# Nanobody design against a Rubrobacteraceae response regulator

The target is a response regulator transcription factor from Rubrobacteraceae.

Target sequence: MSRGVLSARELEILLLAARGLSNRKIGEKLHLAEATVRRHLANTYSKMDVSSRAEATRMALQEDWITVSDVTEER

Starting nanobody, numbered sequentially along the chain: EVQLQASGGGLVQAGGSLRLSCAASRSLSSLLAMGWYRQAPGKQRELVASIYRAGATNYPDSVKGRFAISRDNAENTVYLQMNSLKPEDTAVYYCNTLDSDPRNFWGQGTQVTVSS

Modelled complex:
Amino acid sequence: MSRGVLSARELEILLLAARGLSNRKIGEKLHLAEATVRRHLANTYSKMDVSSRAEATRMALQEDWITVSDVTEER
Amino acid sequence: EVQLQASGGGLVQAGGSLRLSCAASRSLSSLLAMGWYRQAPGKQRELVASIYRAGATNYPDSVKGRFAISRDNAENTVYLQMNSLKPEDTAVYYCNTLDSDPRNFWGQGTQVTVSS
């Protein structure tokens, strides 16, 4: 299965996840319920053909969708 | 804040080509990702192309091989080259950028109409 294409919302959530925010904290920042964040991430993992946050983060870095600087930047 | 100005839409016959432009008010090198979306009447907005800061691109299968996203950092402009257009490509096309906050910014839509 080829990799899917992430939406703007999916990439936004993935970056926050890569920074280490819990689903609850992501929801607080984006004004989404935690369950909604979990659903978005599950859909994102399916599109990327990965099964974990760690795998998704690794792929996004390998593919240059995000950089180490993006992941370590505080906001 | 990033302001985005999309242009280049119009009416074209099936099989034809169009090039959309999206001018950004901020350096493209400061943005994480840029993309084009489209929305046909009665349908959800869908991604048709994205380009990431490091240059990687992504397309859904429905347009892969027909559409190409590119950018000109000197002109702060993102382009969408659309070839082999089909009536089902008819939609309002929107450009979008994501900064590293992250925040999403959207341009005004430009209408693309493909006649058979």

All structures and outcomes here come from a computational model and, though plausible, have not been checked by experiment.

## Step 1: L98→F/P102→S

Problem: The starting nanobody has no reliable placement on the target, so its CDR3 residues L98 and P102 have no known partners. What does an aromatic ring at 98 with serine at 102 do?

Solution: The pair is predicted to be damaging. The placement stays uncertain, so contacts cannot explain the loss, and neither change can be blamed individually.

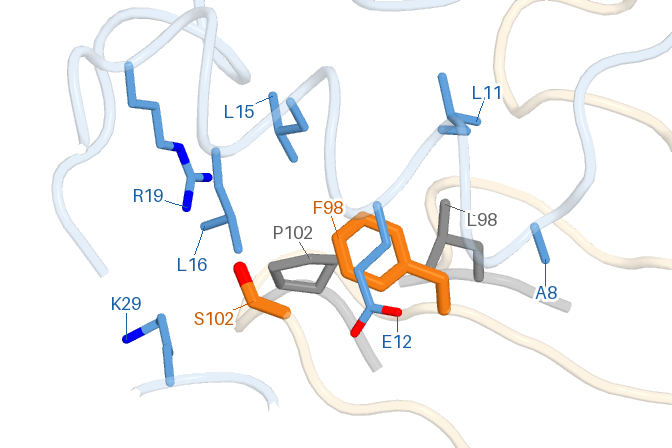
L98→F/P102→S near target L11, E12 and L15, with old side chains gray, new ones orange and target residues blue. Each close-up shows one of several predicted models, with close polar atoms joined by dashes; some don't hold up in repeat predictions, and the text doesn't count them.

## Step 2: Y59→I

Problem: Y59, in the nanobody's CDR2, has no established contacts. How does a branched aliphatic side chain compare with its ring?

Solution: The change is predicted to be neutral and is not kept. Neither version docks convincingly, which leaves the position's role open.

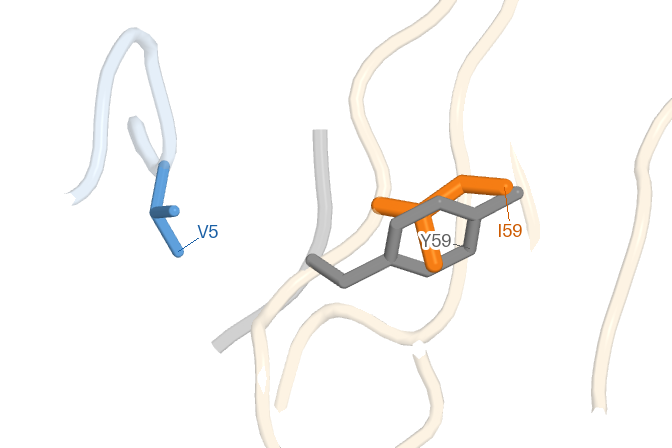
Y59→I with target V5.

## Step 3: S50→D/P102→T

Problem: Neither S50 in CDR2 nor P102 in CDR3 has a known partner. What follows from making the first acidic and the second a threonine?

Solution: Predicted affinity decreases. The docking remains unresolved, and the added charge cannot be separated from the loss of proline.

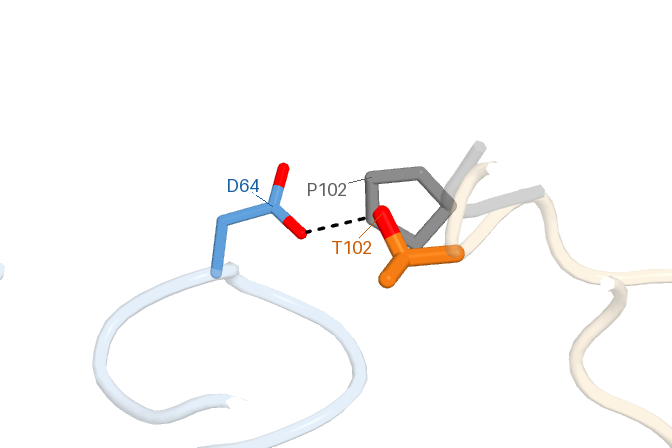
P102→T with target D64, the old binder overlaid on the new pose.

## Step 4: D101→Y

Problem: CDR3's D101 also lacks defined contacts. Does it matter if its carboxylate gives way to an aromatic ring?

Solution: Tyrosine is predicted to be tolerated, but offers no gain and is set aside. With the complex still uncertain, there are no contacts to interpret.

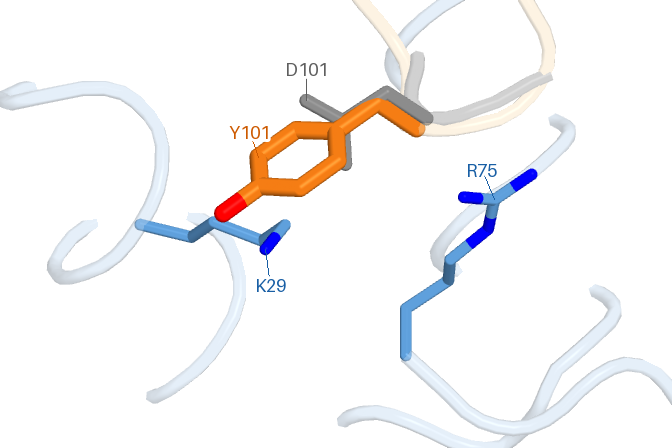
D101→Y with target K29 and R75.

## Step 5: L98→Y

Problem: The best design so far is still the original, with no known partners for L98. How does tyrosine fare at this CDR3 position?

Solution: It is predicted to be deleterious. The ring may be too bulky, although no dependable structure supports that inference.

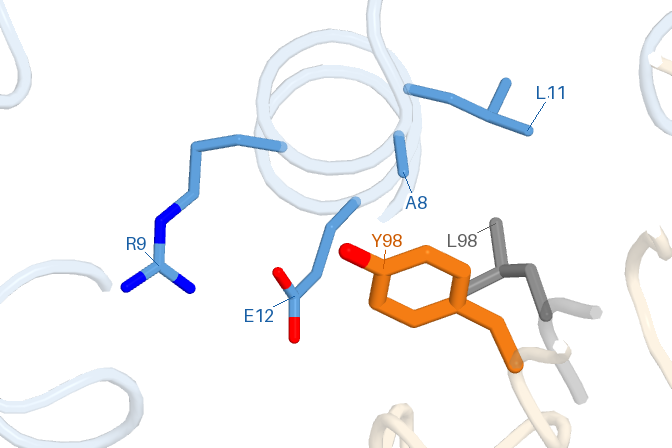
L98→Y with target A8, L11 and E12.

## Step 6: P102→S

Problem: P102, whose contacts remain undefined, now becomes serine without an accompanying change. What is the effect?

Solution: Serine alone lowers predicted affinity, and the placement remains unclear. Proline restricts backbone motion and offers a nonpolar ring, and either property could matter in CDR3.

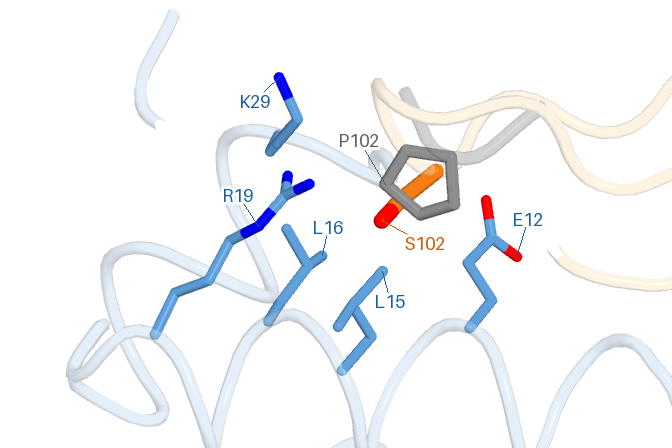
P102→S with target E12, L15 and L16.

## Step 7: A33→I

Problem: A33, in CDR1, carries only a methyl group and has no assigned contacts. What does a larger hydrophobic side chain do here?

Solution: The change is predicted to be beneficial, and the nanobody now adopts a well-defined pose. I33 rests against target A8 and L11, probably filling space beside a helix that alanine cannot reach. This becomes the best design so far.

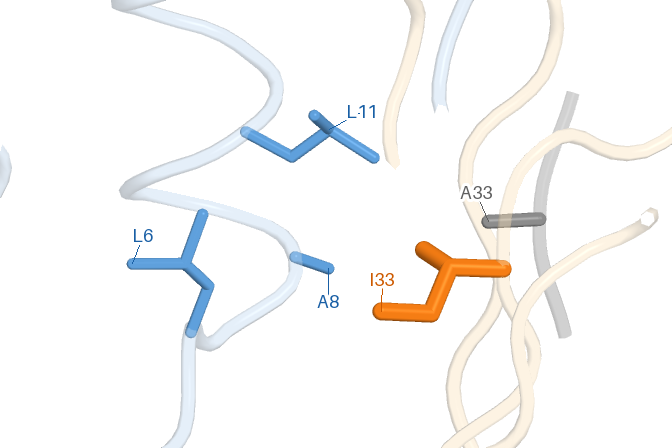
A33→I with target L6, A8 and L11.

## Step 8: N104→P

Problem: In the design carrying I33, CDR3's N104 hydrogen-bonds to target E12. How does proline perform in its place?

Solution: Predicted affinity decreases sharply, and the defined pose disappears. Proline cannot donate a hydrogen bond, and its constrained backbone may also distort the loop.

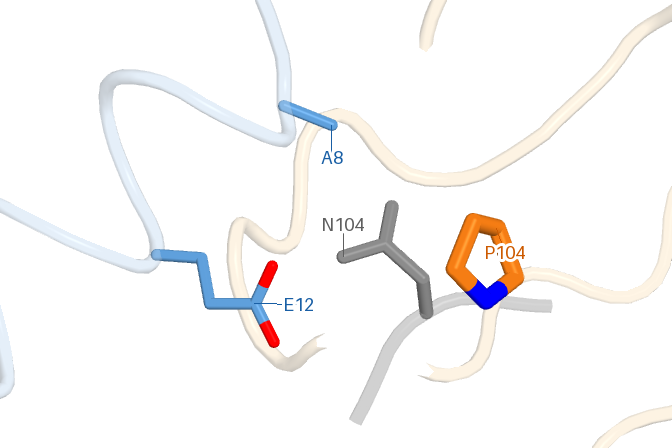
N104→P with target A8 and E12, the variant overlaid on the earlier pose.

## Step 9: R53→K/L98→Q

Problem: The nanobody's R53, in CDR2, forms a salt bridge with target D70, while its L98 lies against target L11 and E12. What happens with a different cation at 53 and an amide at 98?

Solution: Together they are predicted to be highly damaging, leaving no trustworthy placement. Lysine may not reproduce arginine's reach and geometry, and glutamine puts a polar group beside a hydrophobic patch. Either could be responsible.

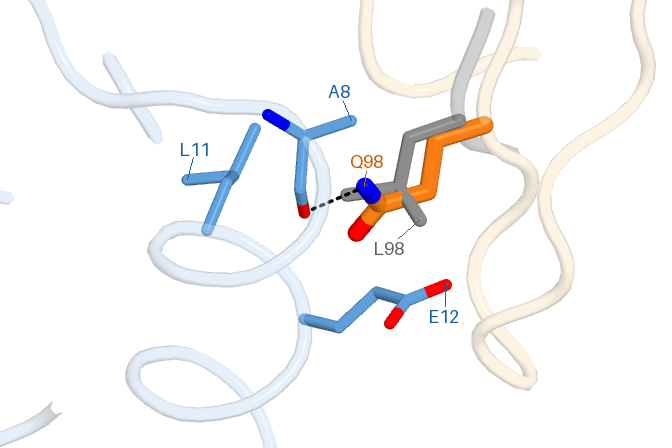
L98→Q with target A8, L11 and E12.

## Step 10: Y52→R

Problem: The ring of Y52, in CDR2, sits against target L11 and W65. How does arginine compare?

Solution: It is predicted to be strongly deleterious, and the model can no longer settle on a pose. A flexible, charged side chain is probably a poor substitute for a ring against these hydrophobic residues.

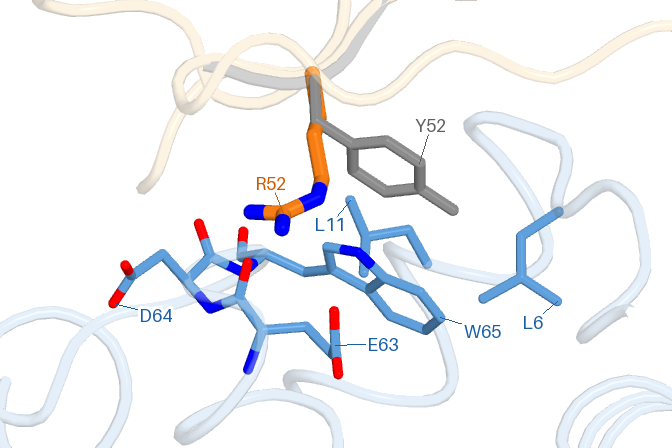
Y52→R with target L11, D64 and W65, the variant overlaid on the earlier pose.

## Step 11: R53→Y/D101→E

Problem: Nanobody R53 pairs with target D70, and the backbone of nanobody D101 hydrogen-bonds to target R19. What do tyrosine at 53 and a longer acid at 101 bring?

Solution: A large decrease in predicted affinity follows, and the docking becomes uncertain. Tyrosine cannot form the salt bridge, whereas glutamate could in principle keep the backbone bond. That makes position 53 the likelier cause, though this step does not isolate it.

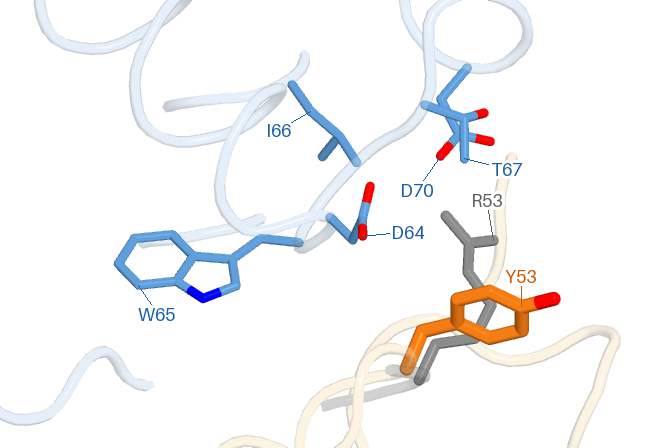
R53→Y with target W65 and D70, the variant overlaid on the earlier pose.

## Step 12: N104→E

Problem: Nanobody N104 hydrogen-bonds to target E12. What results from replacing its amide with a longer, negatively charged side chain?

Solution: Predicted affinity increases greatly, and E104 joins I33 in the best design so far. The glutamate lies against target A8 and forms a salt bridge with target R9. These contacts apparently outweigh both the lost hydrogen bond and the nearby negative charge of target E12.

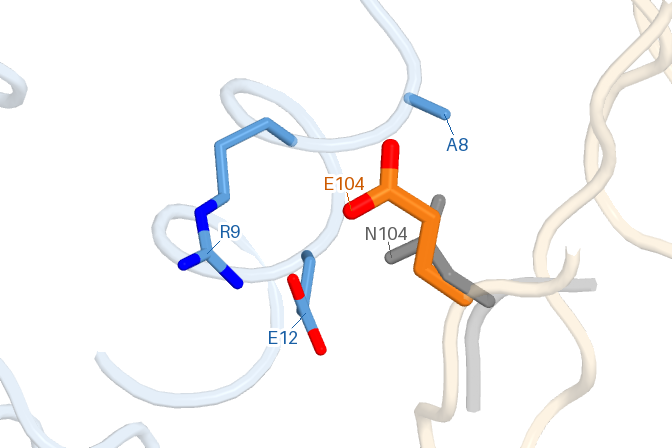
N104→E with target A8, R9 and E12.

## Step 13: L32→F

Problem: CDR1's L32 makes a hydrophobic contact with target L11. How does the larger phenylalanine fare?

Solution: The change is predicted to be severely damaging, with no reliable pose remaining. Both side chains are nonpolar, so shape is the likely issue: a rigid ring may not fit where leucine does.

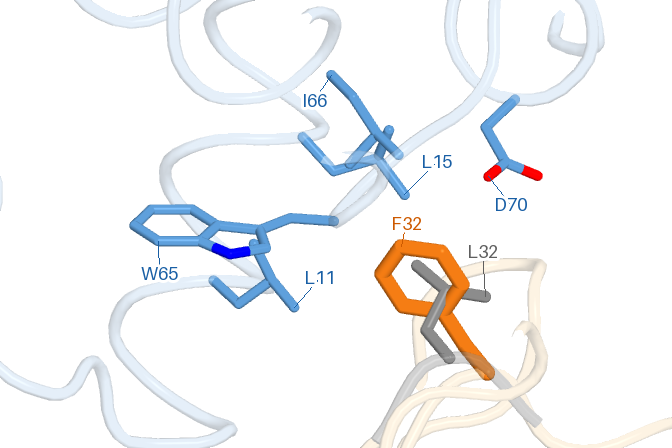
L32→F with target L11, L15 and W65.

## Step 14: Y52→A/N58→D

Problem: In CDR2, Y52 and N58 both hydrogen-bond to the backbone of target G4. Y52 also touches target L11 and W65, and N58 touches target V5. What do alanine and aspartate do here?

Solution: The pair is predicted to be deleterious, and the nanobody docks differently. A52 only grazes the target's G20 and R53, while D58 lies against that same target arginine and forms a salt bridge with it. The new pairing apparently does not make up for the original contacts.

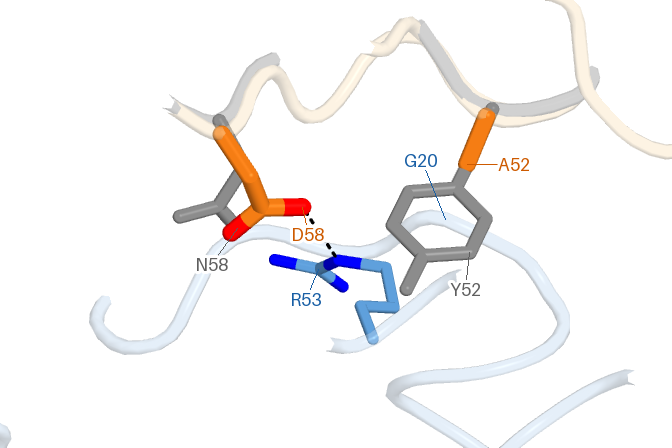
Y52→A/N58→D with target G20 and R53, the old binder overlaid on the new pose.

## Step 15: Y52→F/N58→Q

Problem: Nanobody Y52 and N58 still contact target G4, V5, L11 and W65 between them. What if 52 loses its hydroxyl and the amide at 58 extends by one carbon?

Solution: This combination is predicted to be advantageous and is carried forward. F52 stays against target L11 and W65, while Q58 touches target V5 and L6 and hydrogen-bonds to the L6 backbone. The bonds to target G4 are gone and so seem dispensable. Glutamine's reach may help, but the gain belongs to the pair.

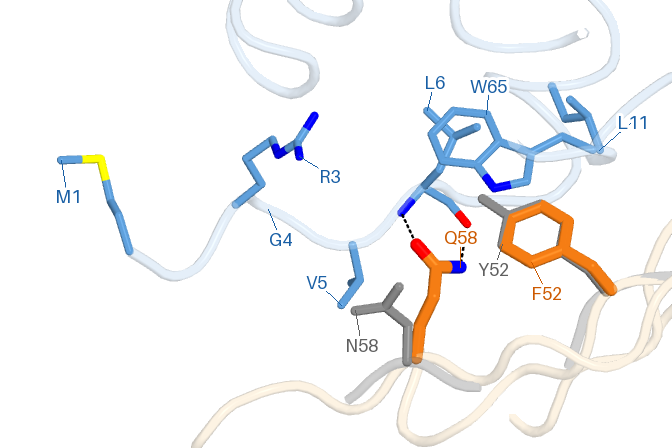
Y52→F/N58→Q with target G4, V5, L6, L11 and W65.

## Step 16: P102→E

Problem: In the best design so far, CDR3's P102 nestles against target E12, L15 and L16. What does glutamate do here?

Solution: Predicted affinity decreases steeply. E102 touches target L15 and forms a salt bridge with target R19, and the backbone of nanobody S100 trades its hydrogen bond to target R19 for one to R75. Meanwhile, nanobody L32 and Q58 stop resting against target L11 and L6, respectively. Such distant losses suggest that proline helps seat the whole nanobody.

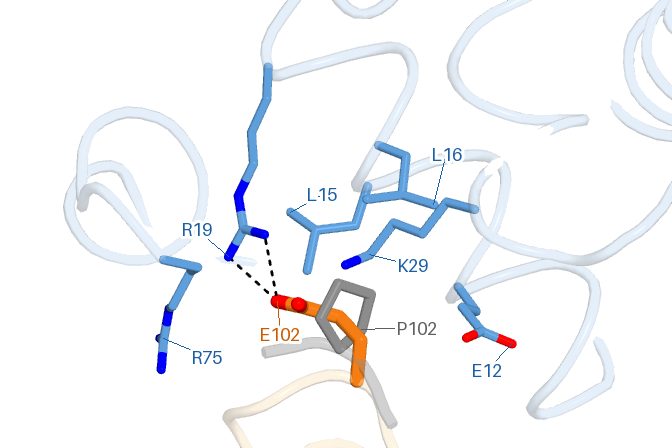
P102→E with target E12, L15, L16 and R19.

## Step 17: L98→Y/E104→Y

Problem: Nanobody L98 contacts target L11 and E12. Nanobody E104 touches target A8 and sits near E12, though its salt bridge to R9 is no longer seen. How do tyrosines at both CDR3 positions compare?

Solution: They are predicted to be very damaging, and the placement becomes unreliable. The rings may crowd the target helix. L98→Y already lowers predicted affinity in the starting design, so the share due to position 104 is unknown.

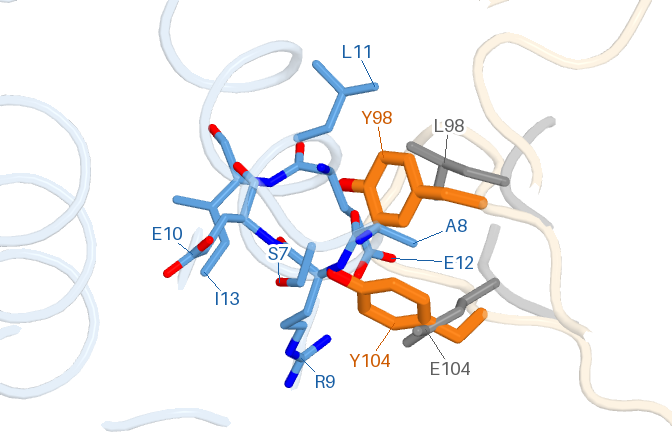
L98→Y/E104→Y with target A8, R9, L11 and E12, the variant overlaid on the earlier pose.

## Step 18: P102→L

Problem: Nanobody P102 touches target E12, L15 and L16. What is the effect of another nonpolar residue, leucine?

Solution: Leucine is predicted to be strongly deleterious. It reaches target E12 and L16 but not L15. Nanobody L32 and Q58 again slip off target L11 and L6, and nanobody S100 loses its backbone bond to target R19. Since polar, charged and hydrophobic replacements all fare poorly, proline's compact shape and rigidity probably matter most.

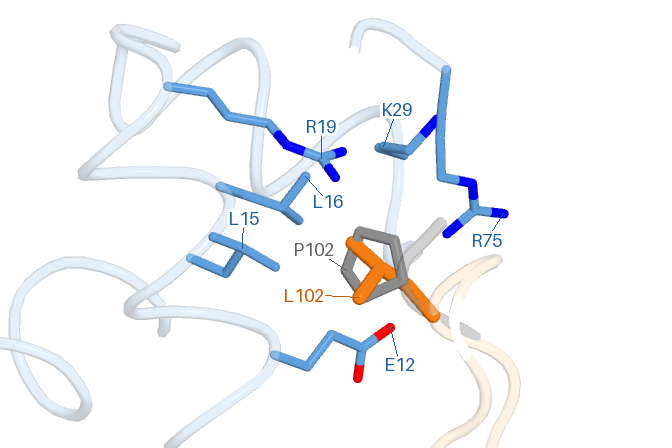
P102→L with target E12, L15 and L16.

## Step 19: S100→W

Problem: CDR3's S100 hydrogen-bonds to target R19 through its backbone. What does a bulky tryptophan do here?

Solution: The change is predicted to be neutral and is not adopted. W100 preserves the backbone bond and adds contact with target R75. That residue ends the chain and may be too mobile for the contact to count for much.

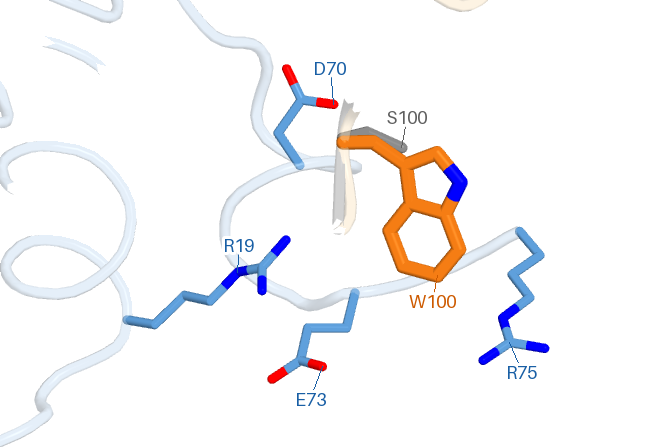
S100→W with target R19 and R75.

## The best design overall

The design from step 15, carrying A33→I/Y52→F/N58→Q/N104→E, has a confidently modelled interface and far higher predicted affinity than the start.

Final sequence: EVQLQASGGGLVQAGGSLRLSCAASRSLSSLLIMGWYRQAPGKQRELVASIFRAGATQYPDSVKGRFAISRDNAENTVYLQMNSLKPEDTAVYYCNTLDSDPREFWGQGTQVTVSS

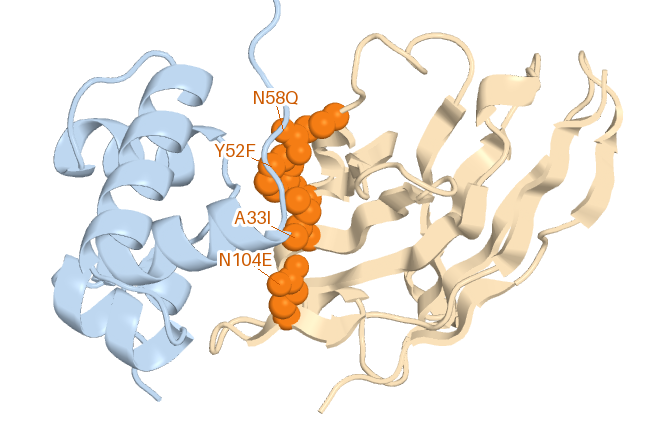
The final complex, with the target pale blue, the nanobody pale orange and side chains that differ from the start as orange spheres.

## What this target wants from a binder

The predictions favor closely fitted hydrophobic side chains around target L11: nanobody L32, I33, L98 and an aromatic ring at 52 that also meets target W65. In CDR3, they favor proline at 102, against target E12, L15 and L16, and glutamate at 104, beside target A8, although its salt bridge to R9 does not persist.

Polar contacts surround this core. Nanobody R53 pairs with target D70, and Q58, favored together with F52, bonds to the target L6 backbone. Nanobody positions 100 and 101 engage target R19 through their backbones, which may explain why 100 accepts a much larger side chain. In the framework, Y37 bonds to the target A8 backbone and L47 touches target V5, though neither is tested.

The predictions argue against rings at nanobody positions 32 and 98, arginine at 52, proline at 104 and replacing P102. Replacing nanobody R53 also looks risky, though it is only tried alongside other changes. A new salt bridge is not expected to help if it costs the surrounding fit.